Nanobody edits against N-(5'-phosphoribosyl)anthranilate isomerase

The target was N-(5'-phosphoribosyl)anthranilate isomerase from Bacteroidota.

Target sequence: MKIKVCGMKYPENIAALSRLPIQMIGLIFYKKSTRYVKEVDIKIVELPKHIQLVAVFVDEVLKNILDTINQYGINIVQLHGVESPQLCKELKKQGITVIKAFSIEEEEDLMSCIFYENVCDYFLFDTKTFQYGGSGTKFDWQILSTYYGEIPFFLSGGIGNNDVETIKQLKNPQLYGIDLNSQFEIKPGLKDIDKLQSFISNFI

Starting nanobody: QVQLVESGGGLVQPGGRLRLSCAASGFTSNFKVVQWYRQSPGTERELVAAIYVSDGETDYGDSVKGRFTISRDNAKTTVYLEMNSLKPEDTATYYCSARTHDGRYWGRGTQVTVSS

Here is the predicted structure of the unmutated complex.
């Protein structure tokens, strides 16, 4: 099970996070995000070779995506808006690893990924439902169990300490990893390293 | 409030054609993708076609590729599904759906029946 931590913003916080047994760190390059990364803040961080950076965009154009990832030496892009399969294809032709995120509220949202199967390396299913009425966890779990595609996926969407058992009970062979963000924050973009360490220890 | 209204359904013979319309009203400027789905009684919904606002790309499900065409009008308020070489297995309720950054909207559907 791979662990990705998204929405990192502060260089010292990133450095501390890199000492945990994780595989990916997400940097958000969307100006409207409270976790938006400024250029200068990240360039001074040296990362262990086993940790990969992921640049996250929302409905950004190809030129700006390429400029940003070239500037930072990033080779993994996460498209978290409603980007077309053609954009994914263009990025993949450039040798870039492509993660396409889908916001899942209903089963039809999973169907949308059929047009992306040949142009993405990973999917990310943001399963945070806005249905905080007690049924969202079982409904979200049931939705993901109906994914029959060949593309491996990250589980995302408000994953926290109370989700360890539920995630371990997911029986989808394409579940590649989990994406951690808001539930492990002191404030937007600043992760609680002790809370992350505790959570990760319950998975290993 | 965004509303989507499908029209153009009906009864048609095998080999025939229909044009479905999806008229959008309300706050529609934020649409990112418009899709057609279909569902026969007792089956799961099937994604039929999509048109992406950003680049005009279109995609089609395998069962309709080469026979159906999705398009948008110049005013960008109506999306069409041109259905050619219709088969009995195309019989279904057809639904229009539009996605924005923060949500999804559904129409009520229009019935297409392909029968001799």
């Amino acid at each position: 099970m791979k662990i990705k931590v998204c929405g990192m913003k502060y260089p010292e916080n990133i450095a501390a996070l890199s000492r945990l047994p994780i595989q990916m760190i997400g940097l958000i390059f969307y100006k409207k995000s409270t976790r938006y990364v400024k250029e200068v803040d990240i360039k001074i961080v040296e990362l262990p070779k086993h940790i990969q950076l992921v640049a996250v965009f929302v409905d950004e154009v190809l030129k700006n995506i390429l400029d940003t990832i070239n500037q930072y030496g990033i080779n993994i892009v996460q498209l978290h808006g409603v980007e077309s399969p053609q954009l994914c294809k263009e990025l993949k032709k450039q040798g870039i690893t492509v993660i396409k995120a889908f916001s899942i509220e209903e089963e039809e949202d999973l169907m949308s990924c059929i047009f992306y199967e040949n142009v993405c390396d990973y999917f990310l299913f943001d399963t945070k439902t806005f249905q905080y009425g007690g049924s969202g966890t079982k409904f979200d779990w049931q939705i993901l169990s109906t994914y029959y595609g060949e593309i491996p996926f990250f589980l995302s969407g408000g994953i926290g300490n109370n989700d360890v058992e539920t995630i371990k009970q997911l029986k989808n062979p394409q579940l590649y990893g989990i994406d951690l963000n808001s539930q492990f924050e002191i404030k937007p973009g600043l992760k609680d390293i002790d809370k992350l360490q505790s959570f990760i220890s319950n998975f290993i | 409030q965004v509303q989507l209204v499908e029209s153009g359904g009906g009864l048609v013979q095998p080999g025939g054609r229909l044009r479905l319309s999806c008229a959008a009203s309300g706050f529609t400027s934020n649409f990112k993708v418009v899709q057609w789905y279909r569902q026969s009684p007792g089956t799961e919904r099937e994604l039929v076609a999509a048109i992406y606002v950003s680049d005009g790309e279109t995609d089609y499900g395998d069962s309709v590729k080469g026979r159906f065409t999705i398009s948008r009008d110049n005013a960008k308020t109506t999306v069409y599904l041109e259905m050619n070489s219709l088969k009995p297995e195309d019989t279904a309720t057809y639904y229009c759906s539009a996605r924005t950054h923060d949500g999804r909207y559904w129409g009520r559907g229009t019935q297409v029946t392909v029968s001799s």

Every structure, gain and loss described here was a computational estimate, not a measurement.

1. Y52D replaced a CDR2 tyrosine that rested against target S84, P85 and Y116. Relative to the starting design, predicted binding deteriorated sharply, and the edit was dropped. No reliable complex emerged. A short, charged aspartate probably could not cover the surface that the ring had.

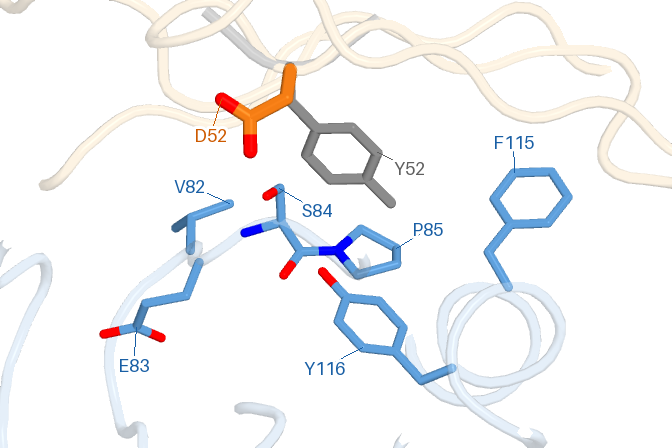
Y52D on the earlier design's pose, with the old side chain gray, the new one orange, and target V82, E83, S84, P85, F115 and Y116 blue. Each close-up shows one of several predicted models, with close polar atoms joined by dashes; some don't hold up in repeat predictions, and the text doesn't count them.

2. V33G removed a CDR1 side chain that lay against target V82. With this edit, modelled affinity climbed, and the variant became the working design. G33 only grazed V82. Binder E57 gained contact with target S84 and binder R104 with target E108, while binder R45 lost its salt bridge to E108. Removing bulk may have let the surrounding interface settle better.

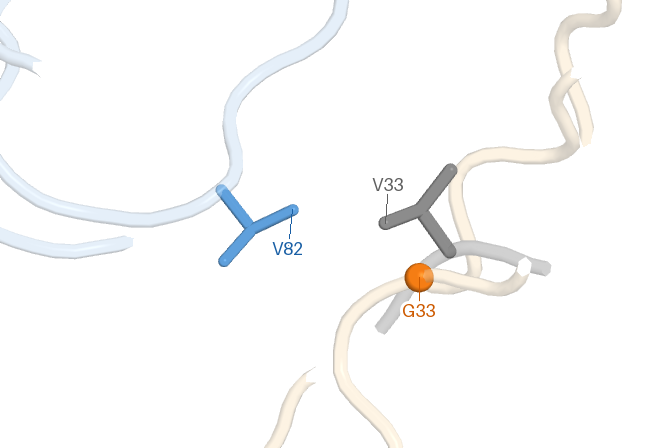
V33G beside target V82.

3. D59L changed the binder's CDR2 aspartate next to target F115. Afterwards the binder was expected to bind more loosely, so D59 stayed. The leucine touched target P85 and F115, and binder Y52 picked up target V82 and E83. However, binder K32's salt bridge to the target's own D59 became simple packing, and binder R104 stopped packing against target E108. The branched side chain may have nudged the binder out of register.

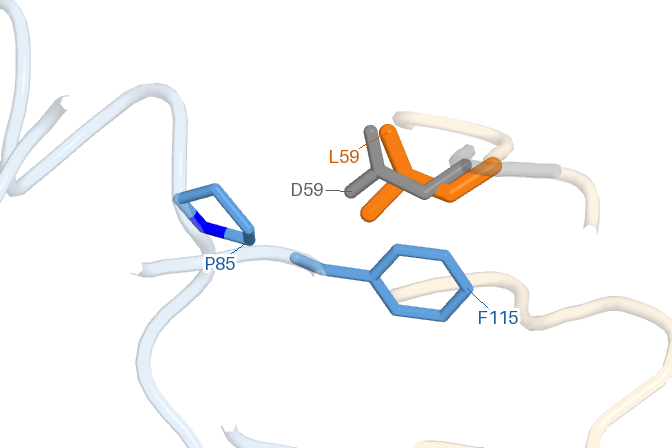
Binder D59L beside target P85 and F115.

4. Y52L put leucine in place of the ring lying on target S84 and P85. Predicted engagement was badly impaired, and the edit was set aside. The variant could not be placed with confidence, suggesting that hydrophobicity alone did not replace a broad, flat ring.

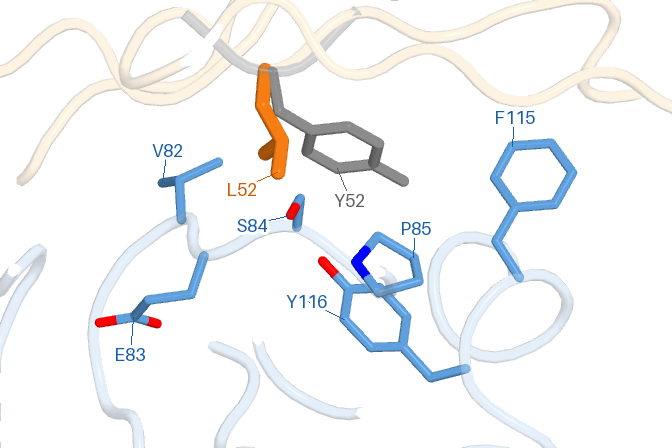
Y52L on the earlier pose, near target S84, P85 and Y116.

5. Y52Q offered glutamine to the same target S84 and P85 patch. This variant was computed to be a far weaker binder than the working design and was discarded. Its placement was uncertain. A flexible, neutral amide apparently could not supply the tyrosine's packing either.

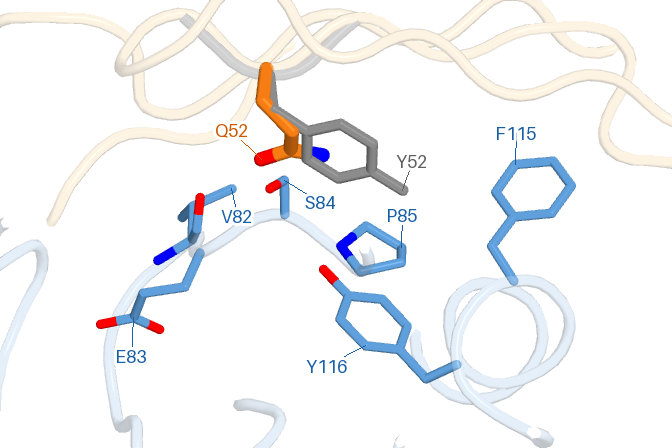
Y52Q on the earlier pose, near target S84, P85 and Y116.

6. D55E lengthened the CDR2 aspartate that hydrogen-bonded to target S84. Predicted binding deteriorated greatly, and D55 was retained. E55 held no consistent contact, binder E57 took up a hydrogen bond to S84, and binder R104 lost its packing with target E108. Since the charge was unchanged, side-chain length seemed to be what mattered.

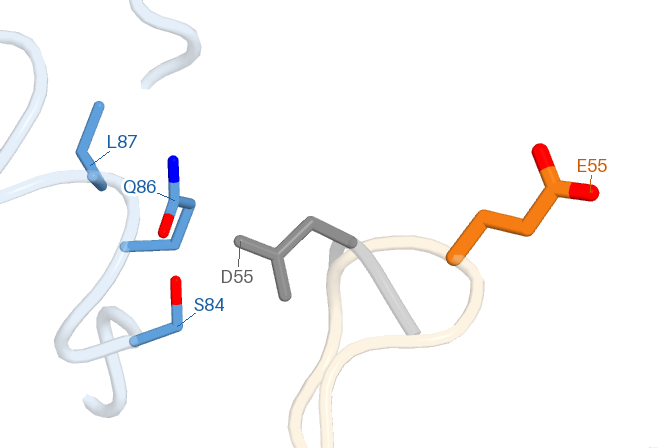
D55E beside target S84, Q86 and L87.

7. D55G removed that same hydrogen-bond partner of target S84. Modelled affinity fell steeply, and the edit was dropped. There was no dependable structure to inspect, but the missing bond and a floppier loop were both plausible causes.

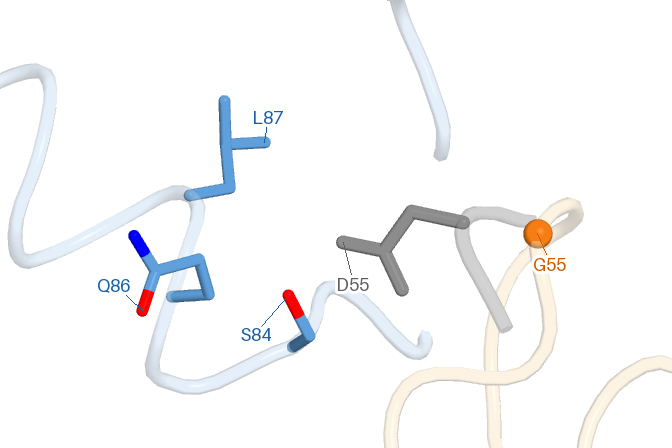
D55G on the earlier pose, near target S84, Q86 and L87.

8. R99T shortened a CDR3 arginine that leaned on target V82 and formed a salt bridge with target D109. After this edit the binder was expected to bind much more loosely, so the working design stood. No trustworthy arrangement was found. Threonine was probably too short to reach D109.

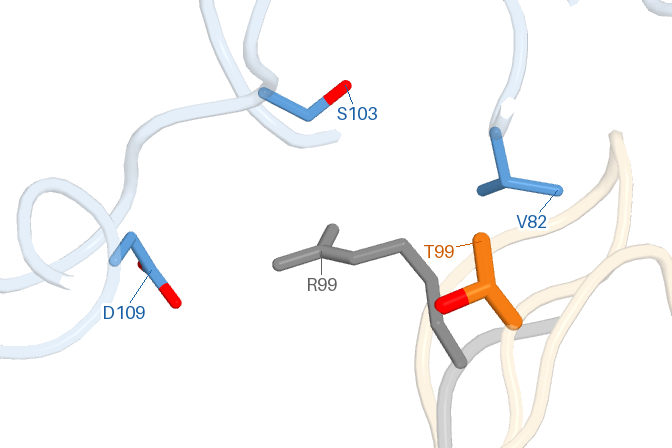
R99T with target V82, S103 and D109.

9. E57R reversed the charge of a CDR2 residue lying against target S84 and Q86. Computed engagement was severely impaired, and the edit was not kept. The binder's position was unresolved. Arginine's length or charge may have disturbed the fit around S84.

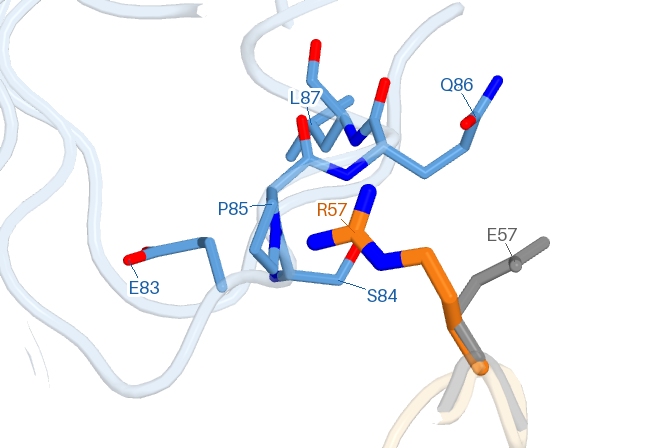
E57R on the earlier pose, near target E83, S84, P85, Q86 and L87.

10. A50G took away a CDR2 methyl group that touched target F115. The variant was predicted to be a far weaker binder than the working design, and A50 stayed. It gave no reliable complex. Glycine may have left a gap beside the phenyl ring or loosened the binder's strand.

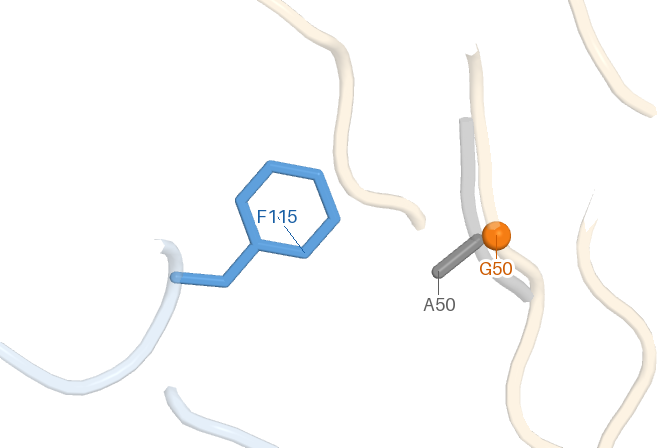
A50G on the earlier pose, beside target F115.

11. S54D added a charge at a CDR2 position that only brushed target V82. Predicted binding deteriorated sharply, and the edit was discarded. No dependable contacts were available to explain this, though repulsion from nearby target D59 was one possibility.

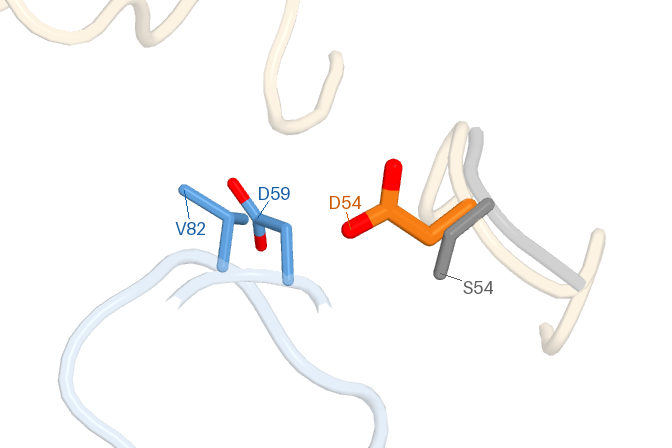
S54D on the earlier pose, near target D59 and V82.

12. Y52S exchanged the ring on target S84 and P85 for a small hydroxyl side chain. Modelled affinity dropped a long way, so tyrosine remained. Again the binder could not be confidently placed. Together with the aspartate, leucine and glutamine variants, this suggested a need for the large aromatic side chain.

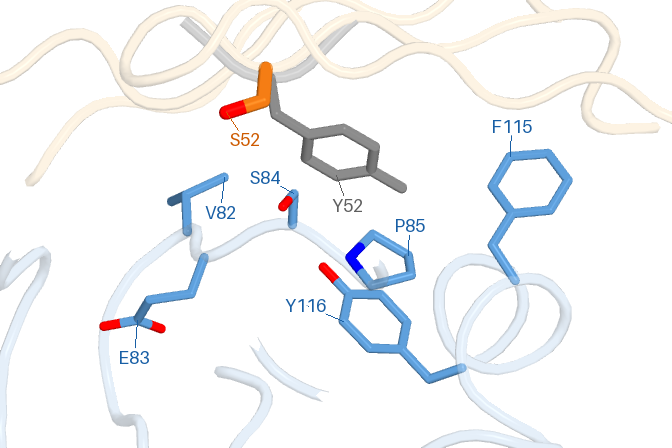
Y52S on the earlier pose, near target S84, P85 and Y116.

13. R99Y put tyrosine in place of the arginine that touched target V82 and paired with target D109. After this edit the binder was predicted to bind tighter, and R99Y joined V33G in the working design. Y99 hydrogen-bonded to D109, and binder R45 regained its salt bridge with target E108. Positive charge thus seemed dispensable at position 99, provided the side chain could reach D109 and donate a hydrogen bond.

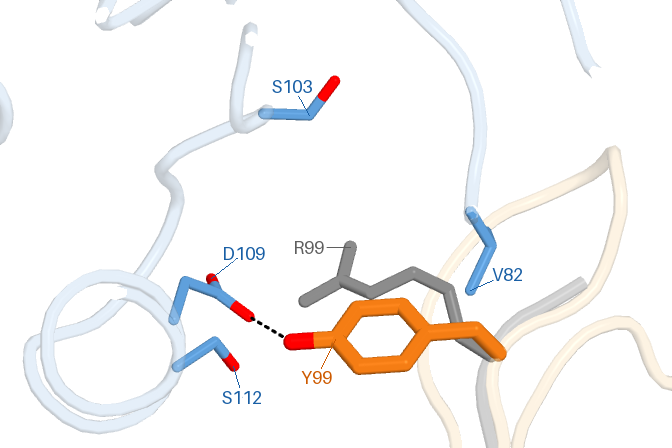
R99Y with target V82, S103, D109 and S112.

14. E57R, now alongside Y99, again replaced the glutamate on target S84 and Q86. Expected engagement was greatly impaired, and E57 was kept. The binder adopted a different pose, in which R57 only skimmed target S112. Arginine appeared to fit poorly in the original arrangement with either residue at position 99.

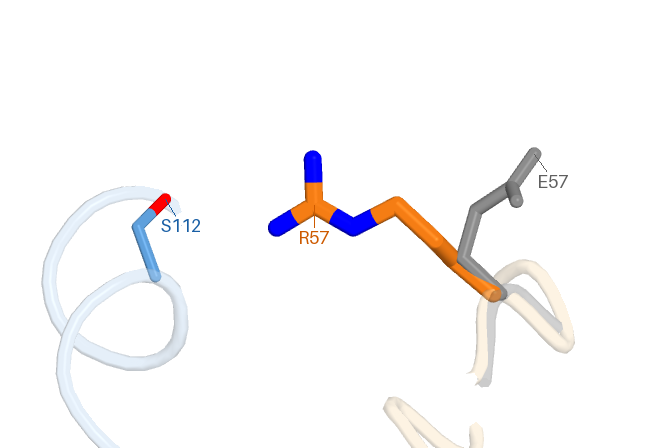
E57R near target S112, with the old binder laid onto the new pose.

15. D59A trimmed the binder aspartate that sat against target F115. The variant was computed to be a stronger binder than the working design and replaced it. A59 still touched F115, and no other contacts changed. The likely benefit was removing a charge from beside a hydrophobic ring without adding leucine's bulk.

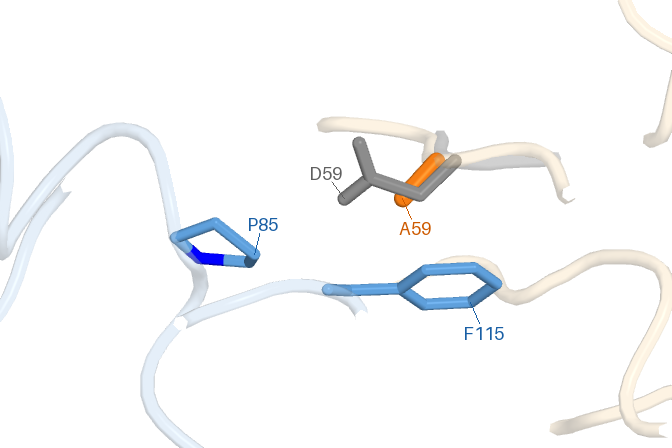
Binder D59A beside target P85 and F115.

16. G33F placed a phenyl ring where glycine had scarcely reached target V82. Predicted affinity slipped, and G33 stayed. F33 pressed against V82, but binder Y99 lost its hydrogen bond to target D109. As with valine, filling this space seemed to cost more than the contact repaid.

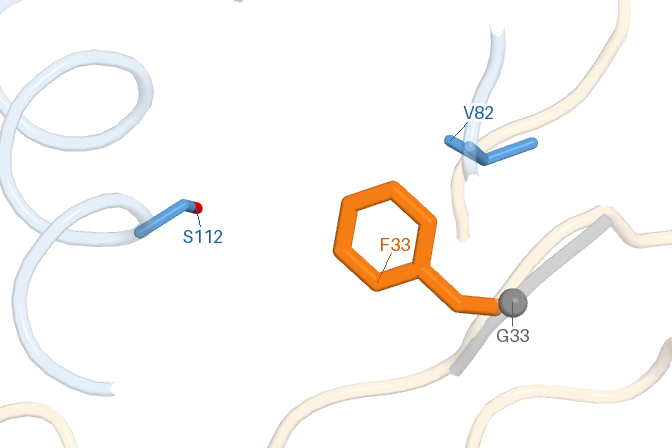
G33F with target V82 and S112.

The best design carried V33G, D59A and R99Y. It was predicted to bind far better than the start, with a confidently modelled interface.

Final nanobody: QVQLVESGGGLVQPGGRLRLSCAASGFTSNFKGVQWYRQSPGTERELVAAIYVSDGETAYGDSVKGRFTISRDNAKTTVYLEMNSLKPEDTATYYCSAYTHDGRYWGRGTQVTVSS

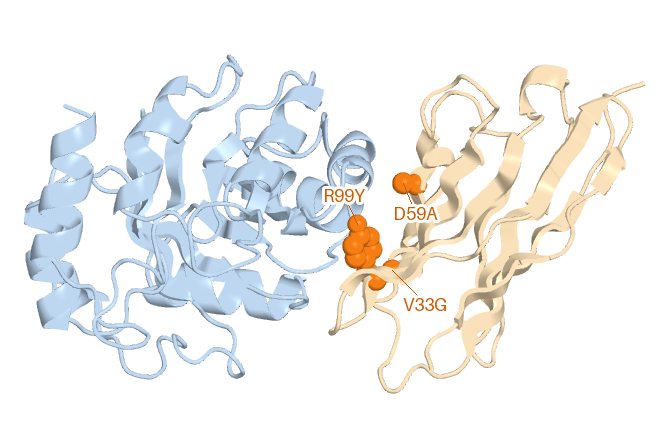
The final complex, with the target pale blue, the binder pale orange and the side chains that differ from the start as orange spheres.

Overall, the predictions favored a closely fitted CDR2 on target S84, P85 and Q86, where a loop entered a helix. That meant tyrosine at binder position 52, which also reached target Y116, a short hydrogen-bonding aspartate at 55 and glutamate at 57. Against target F115 they favored small nonpolar side chains, with alanine at binder positions 50 and 59. They also preferred glycine at 33, opposite target V82, and a long hydrogen-bond donor at 99 for target D109, tyrosine being the best of those tried.

The rest of the final interface was never edited, so its preferences remained untested. Binder K32, R45 and R104 formed salt bridges with target acids: K32 with D59, R45 with E108, and R104 with E106 and D109. Binder Q35, Y37 and W106 hydrogen-bonded to target S112, the E108 backbone and E106, respectively, and binder L47 lay against target F115.

On the binder, the predictions argued against losing the ring at 52, adding bulk at 33 or 59, and introducing glycine at 50 or 55, aspartate at 54, glutamate at 55, arginine at 57 or threonine at 99.